Target, hemerythrin-like domain-containing protein: MTLSVPQCAPALAPDLQLGHPEVDTIHAEYVQLLDLTDSATDEAFVAALDTWIAHTEQHFAQEESWMEATNFGPRHCHTGHHRHVLEVAGLVRAKIVDEGRFDLGRRLVSEAREWFTHHVATMDSMMVNHLREHGIAHAA

Starting antibody Fv, each chain numbered sequentially: VH: QITLKESGPTLVKPTQTLTLTCTVSGFPATDATVHWIRQPPGKALEWLGVIGLNGKKEYNAAFMSRLTITKDNSKNQVVLTMNNMDPVDTATYYCARENLLQFYLLYWGQGTLVTVSS VL: DIQMTQSPSSLSASVGDRVTITCKASQDIDIKAAWYQQKPGKAPKLLIYDSAFRHTGVPDRFSGSGYGTDFTFTISSLQPEDIATYFCQQTFIYPATFGQGTKLEIK

A model of the two together, with the target as the first chain:
Amino acid sequence: MTLSVPQCAPALAPDLQLGHPEVDTIHAEYVQLLDLTDSATDEAFVAALDTWIAHTEQHFAQEESWMEATNFGPRHCHTGHHRHVLEVAGLVRAKIVDEGRFDLGRRLVSEAREWFTHHVATMDSMMVNHLREHGIAHAA
Amino acid sequence: QITLKESGPTLVKPTQTLTLTCTVSGFPATDATVHWIRQPPGKALEWLGVIGLNGKKEYNAAFMSRLTITKDNSKNQVVLTMNNMDPVDTATYYCARENLLQFYLLYWGQGTLVTVSS
Amino acid sequence: DIQMTQSPSSLSASVGDRVTITCKASQDIDIKAAWYQQKPGKAPKLLIYDSAFRHTGVPDRFSGSGYGTDFTFTISSLQPEDIATYFCQQTFIYPATFGQGTKLEIK
């Protein structure tokens, strides 16, 4: 159970659904937390961002564990993308806290939404298909 | 809205130091990962180096002994310095910017031709 | 450093033709290839990133594919405005090296 994570958000948009209930739920939570961060006032922004970062860390760790356990071929590039997102998020968070750069924080949220759409359509789609072939998926 | 523009001398003598300035508009230079790329006339693009969001730099090993990339945040500029210029360094020099989360060069300056000759 | 070997170095084709350009990386770069169009006197313009994804506003006739070391860029139906030099770039590690370029001419 992930502490501080909001209850499951409204269903993920159909074009982002991969047909894997656990993955689709985590992805819907990702989108919900980005939406909450996007709509947050500056006073609430860092707390919302931190909730999204913590959820995203667990999200990526779970996907990476599945990819490792099933020897997914493209896993190194997939993991590299995950690591980069978290690294940049950390750098931006520091600039918000240390320099008041909320404008940069809001740009990060916008780019994280675009990144997510691309990542789901490409890398996560390939991962989910692989997981189904190796018995880590719901019945099709 | 987002633009980059290279400026500096168009003619440099052999052995001199080249200084080129990339002026960014539509965003602060502190918020950008900026690359320098050059293209000798009629030849391929050559990646020179990058300065990242936190000021961290990476240089092409072929140039790193004479290449420096810095940010001047007060002027919203990224600066390329290349020592000991030679006629083979004659090229159009570009600055280009990547996004925060994706590694591709979406915004390019128009480029500036630098000729190295006596 | 990763070498990007691009072929052909030049190509002539007629309007409406299917055009194919290839890049071979000297080592596995997964999907991390980008393709740029450069018109004479202009800076390069991003067309394709991560092997197969068109940047926003790029016409559907431009496409890419590939994984590992072998990458392909295709123009499905050549248009007069497609006269340019095309470059691949690996975006896997620094230095983010470019292919030698393919000069495309219309006959």

All structures and binding effects below were computed, not measured.

## Variant 1

Heavy D31Y replaced an aspartate that salt-bridged target R101, and heavy L100V shortened a leucine lying against target L104, R107, L108 and E111. Together they produced far weaker predicted binding than the starting reference. No reliable pose emerged, so lost charge pairing and lost hydrophobic contact both remained possible causes.

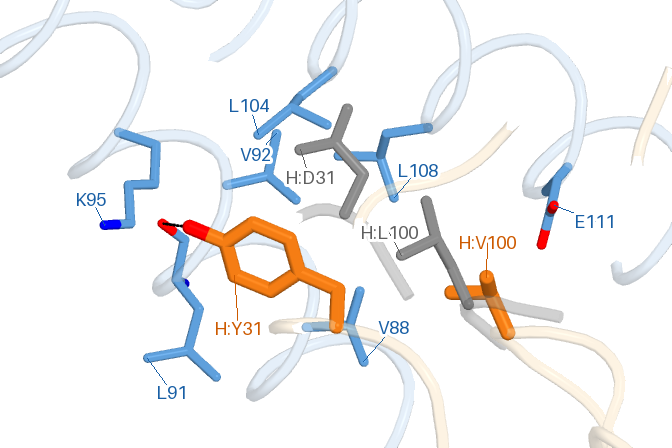
Heavy L100V and D31Y near target V88, K95, L104 and L108, with old side chains gray, new ones orange and target residues blue. Throughout, dashed lines are the polar contacts of just the one model drawn; only those that persist from model to model count as bonds in the text.

## Variant 2

Heavy Q102R, light Y49F and light D50S changed residues that met target W115, H118 and, faintly, H81, respectively. Predicted affinity was flagged sharply down. The complex could not be modelled with confidence, leaving the responsible mutation unknown.

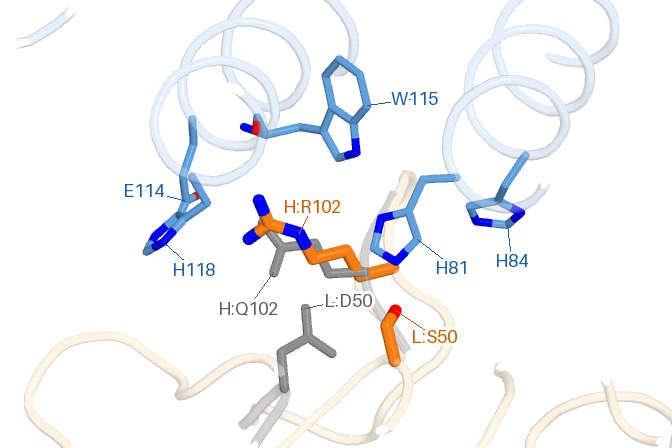
Heavy Q102R and light D50S near target H81, W115 and H118.

## Variant 3

Heavy A32Y enlarged a CDR-H1 alanine that had no lasting target contact. With this mutation, predicted recognition improved, and the variant became the reference. The tyrosine hydrogen-bonded to target R107, apparently bridging a gap that alanine could not.

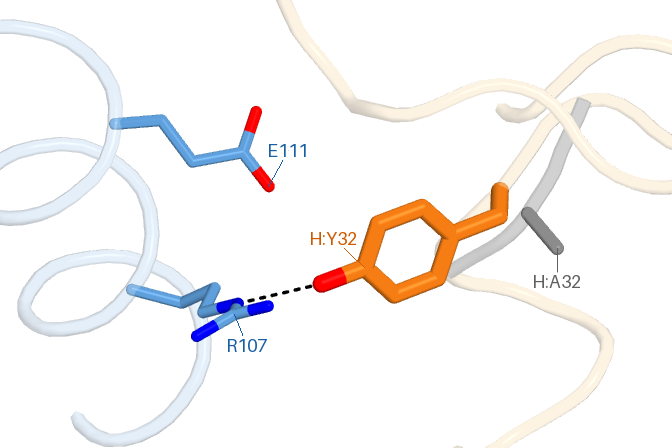
Heavy A32Y beside target R107 and E111.

## Variant 4

Heavy Y32K, L100N and L101I altered the partner of target R107 and both CDR-H3 leucines, which lay against target L108 and its neighbours. For this binder, the combination greatly hindered predicted binding. No dependable pose was found. Lysine near an arginine, polar asparagine on a hydrophobic patch and isoleucine's different branching were all plausible costs.

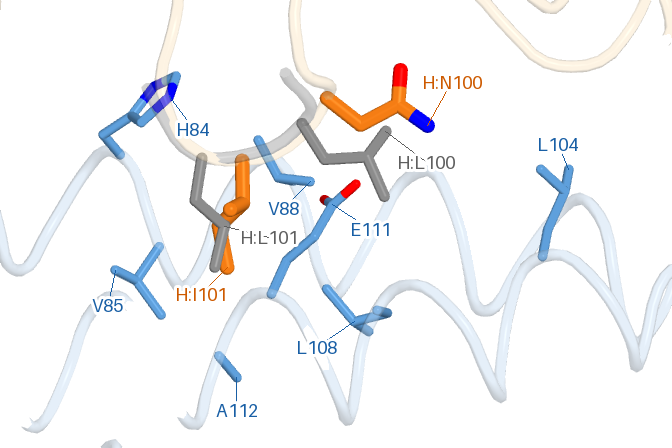
Heavy L101I and L100N near target V85, V88, L104 and L108.

## Variant 5

Light D30M replaced an aspartate resting against target C77, and light K32N a lysine hydrogen-bonded to target H81. The pair registered as a predicted improvement and became the reference. Methionine reached target P74, M123 and M126, while asparagine only brushed target H81 and M123, and light F53 lost target T122. A flexible nonpolar chain probably suited this methionine-rich patch, though neither mutation was tested alone.

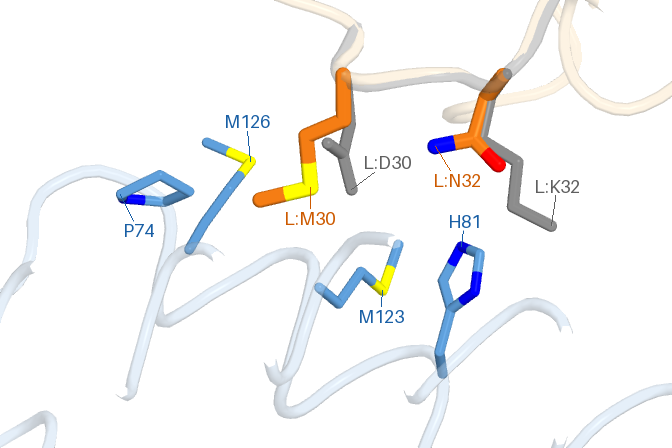
Light D30M and K32N near target P74, H81, M123 and M126, with the old binder overlaid on the new pose.

## Variant 6

Heavy L100G removed a side chain touching target V88, L104, R107, L108 and E111, while heavy F103I replaced a ring against target H81 and H84. The result was much weaker predicted binding. The binder could not be placed reliably, perhaps because CDR-H3 had lost too much packing surface.

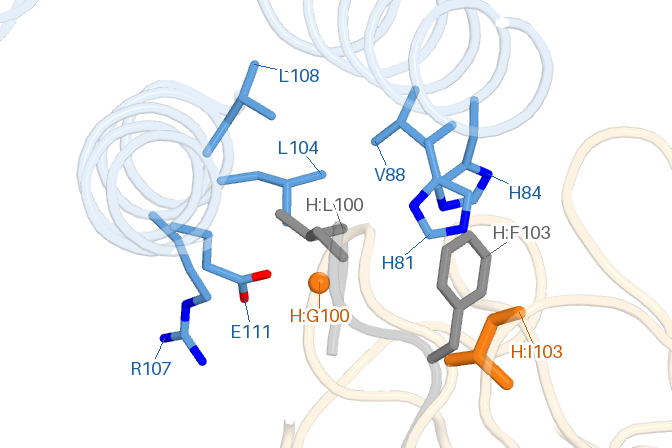
Heavy L100G and F103I overlaid on the earlier pose, near target H81, H84, V88 and L108.

## Variant 7

Heavy D31F, L53D and L101S changed, respectively, the salt-bridge partner of target K95 and R101, a leucine on target L91, and a leucine among target V85, V88, L108, A112 and W115. Computed affinity fell steeply. No trustworthy pose remained. Each mutation plausibly mismatched its surroundings, removing charge beside basic residues or adding polarity beside hydrophobic ones.

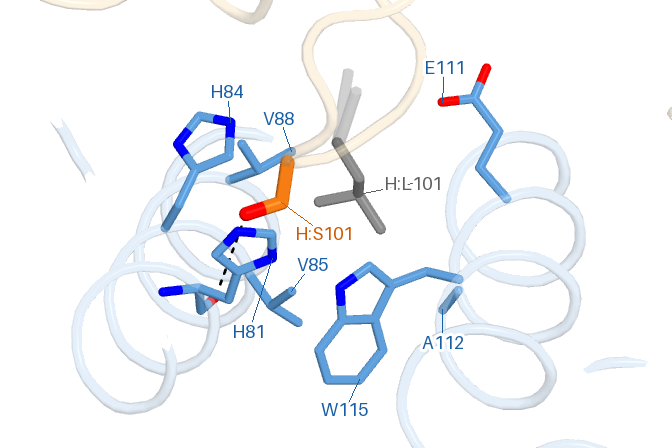
Heavy L101S among target V85, V88, A112 and W115.

## Variant 8

Heavy L100W and L101F enlarged the leucines against target V88 and L108, and heavy F103Q replaced the ring on target H81 and H84. Predicted recognition deteriorated severely. Both new aromatics still reached the hydrophobic patch, but their backbone hydrogen bonds to target E111 were gone, and glutamine only grazed target H84. The binder shifted, with heavy D31 losing target K95 and heavy Y32 switching from target R107 to E111. Excess bulk may have displaced the loop.

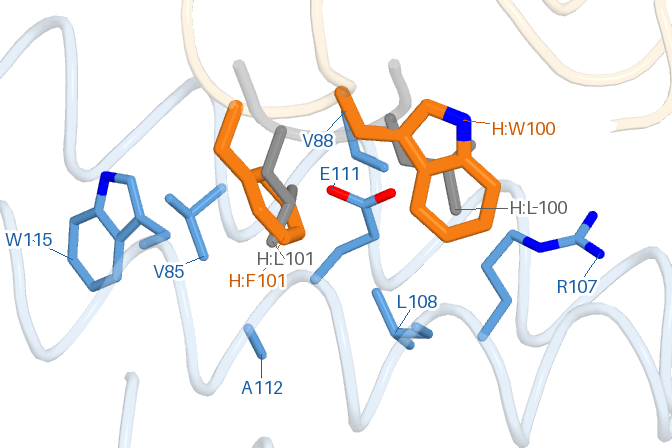
Heavy L100W and L101F near target V88, L108, E111 and W115.

## Variant 9

Heavy N54D put a charge on a CDR-H2 residue touching target L91. The mutation was about neutral for predicted binding and was not kept. Aspartate preserved that contact, and its closeness to the like-charged target E87 apparently cost little.

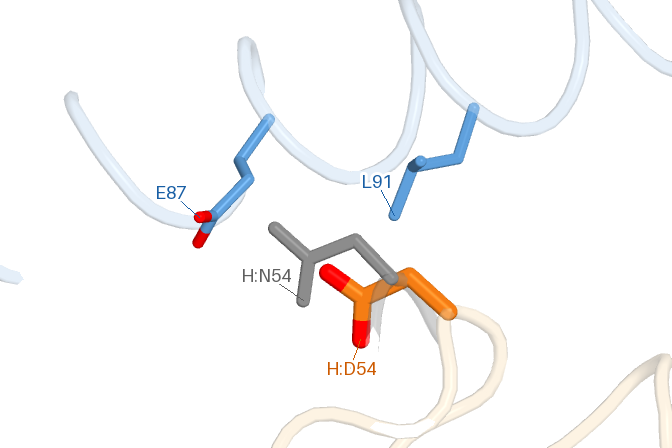
Heavy N54D beside target E87 and L91.

## Variant 10

Heavy L100G, now alone, removed the leucine spanning target V88, L104 and L108. This was a large predicted regression from the reference, with no credible pose. Glycine was thus damaging even without heavy F103I, probably by emptying a hydrophobic site and loosening the backbone that had bonded to target H84 and E111.

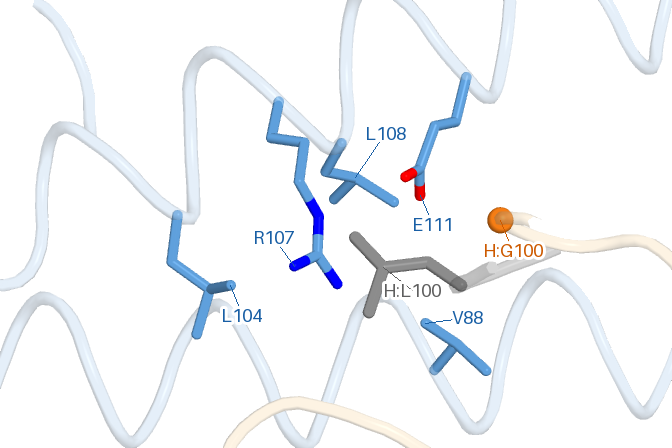
Heavy L100G near target V88, L104, R107, L108 and E111.

## Variant 11

Heavy L101F alone enlarged the leucine enclosed by target V85, V88, L108, E111, A112 and W115. It produced far weaker modelled binding. Phenylalanine kept those neighbours but lost the backbone hydrogen bond to target E111. Despite some new contacts elsewhere, heavy L100 left target L104 and R107, and heavy D31 lost target K95. The pocket seemed to select for shape as well as hydrophobicity.

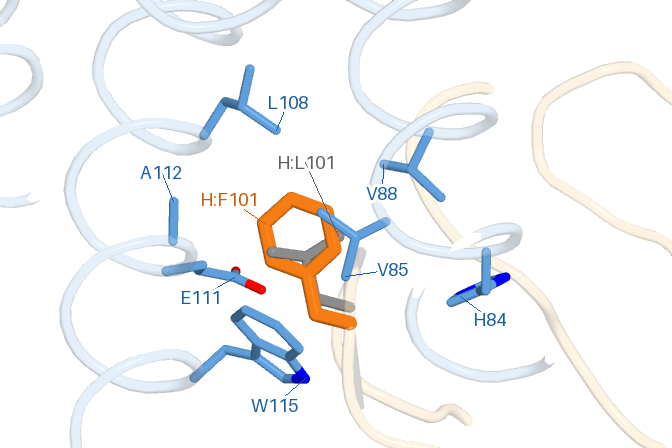
Heavy L101F among target V85, V88, E111 and W115.

## Variant 12

Heavy P28L, heavy N54G and light F92A changed residues that respectively skimmed target R101 and rested against target L91 and C77. Predicted affinity went up, and this variant became the reference. The new residues made only glancing contacts, but light D28 gained target P74 and light M30 gained target F72. Removing the ring may have let CDR-L1 settle closer, although no mutation could be credited individually.

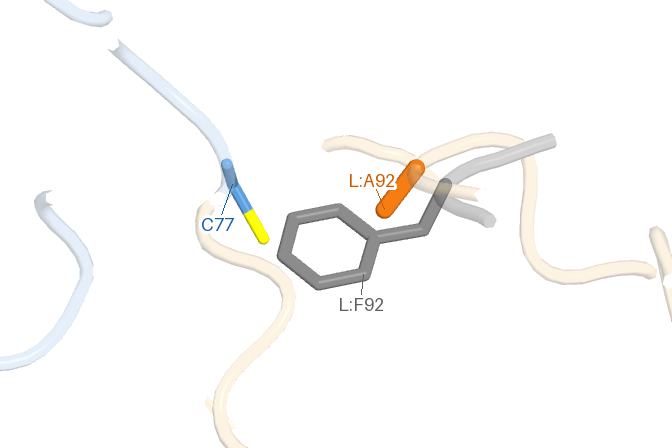
Light F92A beside target C77.

## Variant 13

Heavy T30S changed a threonine hydrogen-bonded to target K95, while heavy E98H and light S51A changed residues without persistent target contacts. Predicted recognition continued essentially unaltered, and the reference stayed. A backbone hydrogen bond linked serine to target K95, and the other positions remained out of contact, which likely explained the tolerance.

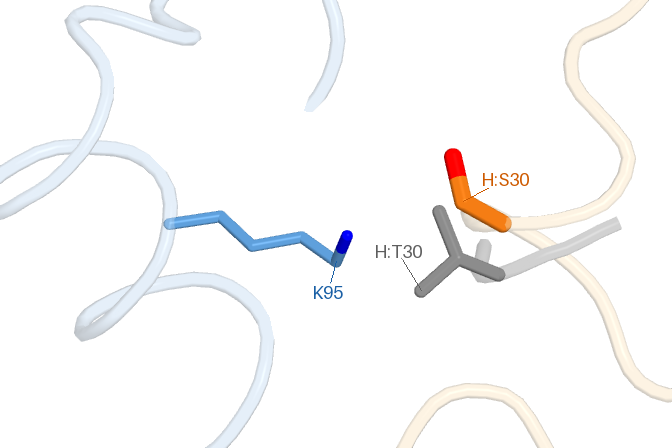
Heavy T30S beside target K95.

## Variant 14

Heavy L101E replaced the leucine in the pocket around target V88, and light Y49F removed the hydroxyl from a ring against target H118. The pair strongly hindered predicted binding. Phenylalanine retained its contact. Glutamate kept the backbone bond to target E111 but lost target V88, A112 and W115. A carboxylate in a hydrophobic pocket was the likelier cause, though it was not isolated.

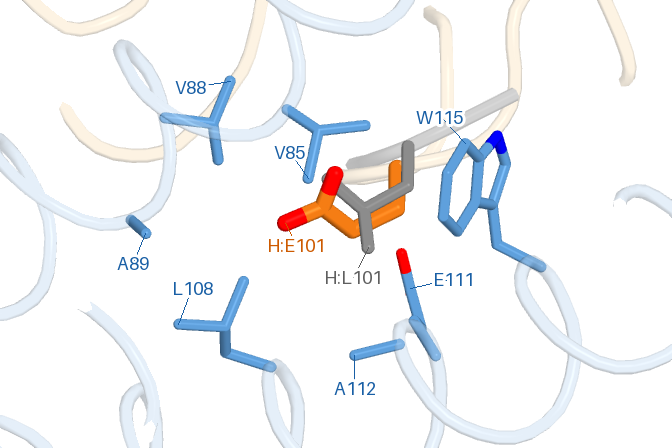
Heavy L101E among target V85, V88, L108, E111 and W115.

## Variant 15

Light A92G trimmed an alanine in marginal contact with target C77 and H81. The prediction showed no appreciable change from the reference, which was retained. Glycine made the same faint contacts, suggesting that the methyl group contributed little.

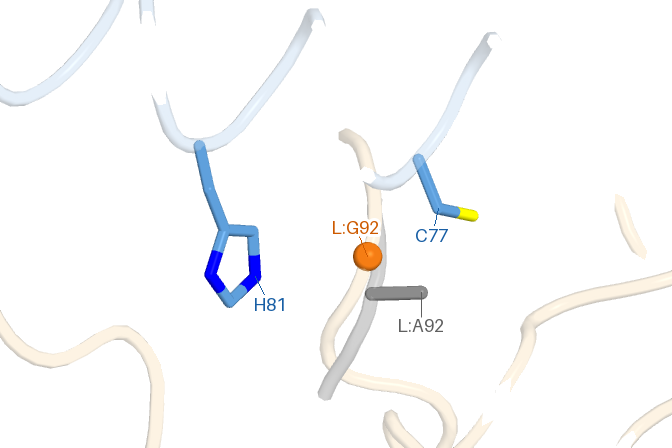
Light A92G near target C77 and H81.

## Variant 16

Heavy T30S alone altered the hydrogen-bond partner of target K95. It left predicted binding about the same and was not adopted. The link persisted as a backbone hydrogen bond, so threonine's methyl group appeared dispensable.

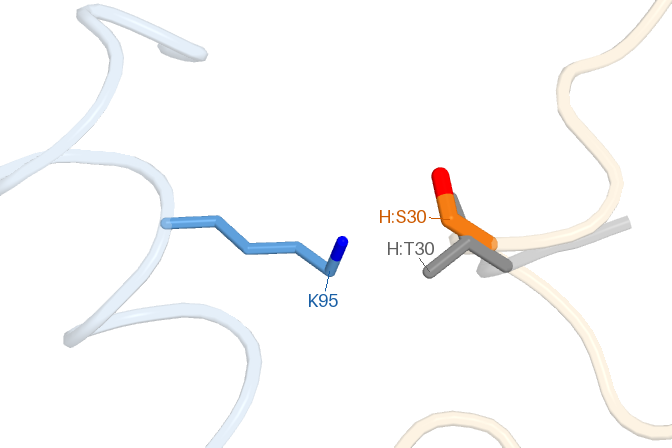
Heavy T30S with target K95.

## Best design and target preferences

Variant 12 was the best overall, with far better predicted binding than the start. It carried heavy P28L, A32Y and N54G with light D30M, K32N and F92A.

Final sequence: VH: QITLKESGPTLVKPTQTLTLTCTVSGFLATDYTVHWIRQPPGKALEWLGVIGLGGKKEYNAAFMSRLTITKDNSKNQVVLTMNNMDPVDTATYYCARENLLQFYLLYWGQGTLVTVSS VL: DIQMTQSPSSLSASVGDRVTITCKASQDIMINAAWYQQKPGKAPKLLIYDSAFRHTGVPDRFSGSGYGTDFTFTISSLQPEDIATYFCQQTAIYPATFGQGTKLEIK

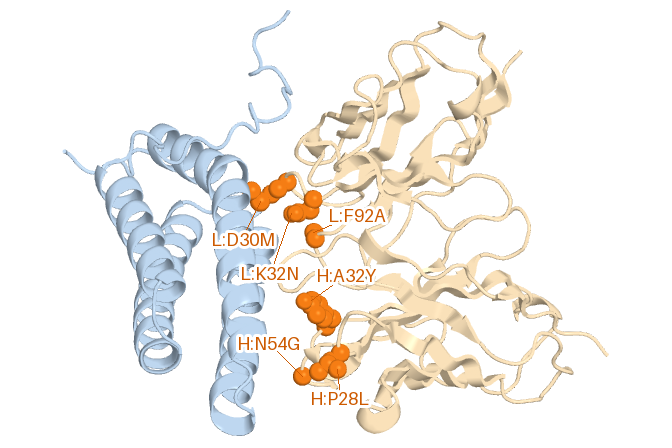
The final complex, with the target pale blue, the binder pale orange and side chains differing from the start as orange spheres.

The predictions favored leucines at heavy 100 and 101, filling the helical surface around target V85, V88, L104, L108 and W115 while their backbones bonded to target E111. Every variant that made either residue smaller, bulkier, differently branched or polar fared far worse, although only heavy L100G and L101F were isolated.

Around that core, the favored design kept acidic heavy D31 by target K95 and R101, nonpolar heavy L53 on target L91, and aromatic heavy F103 against target H81 and H84. These positions were only ever mutated alongside the core. Tyrosine at heavy 32 helped on its own, though its bond to target R107 was not evident in the final model.

On the light chain, the predictions favored combinations with methionine at 30, against target F72, P74 and M123, and a small residue at 92, while light Y49, D50 and F53 met target H118. Heavy 30 and 54 tolerated modest changes. The main things to avoid were cavities, extra bulk and buried charge where the CDR-H3 leucines sat.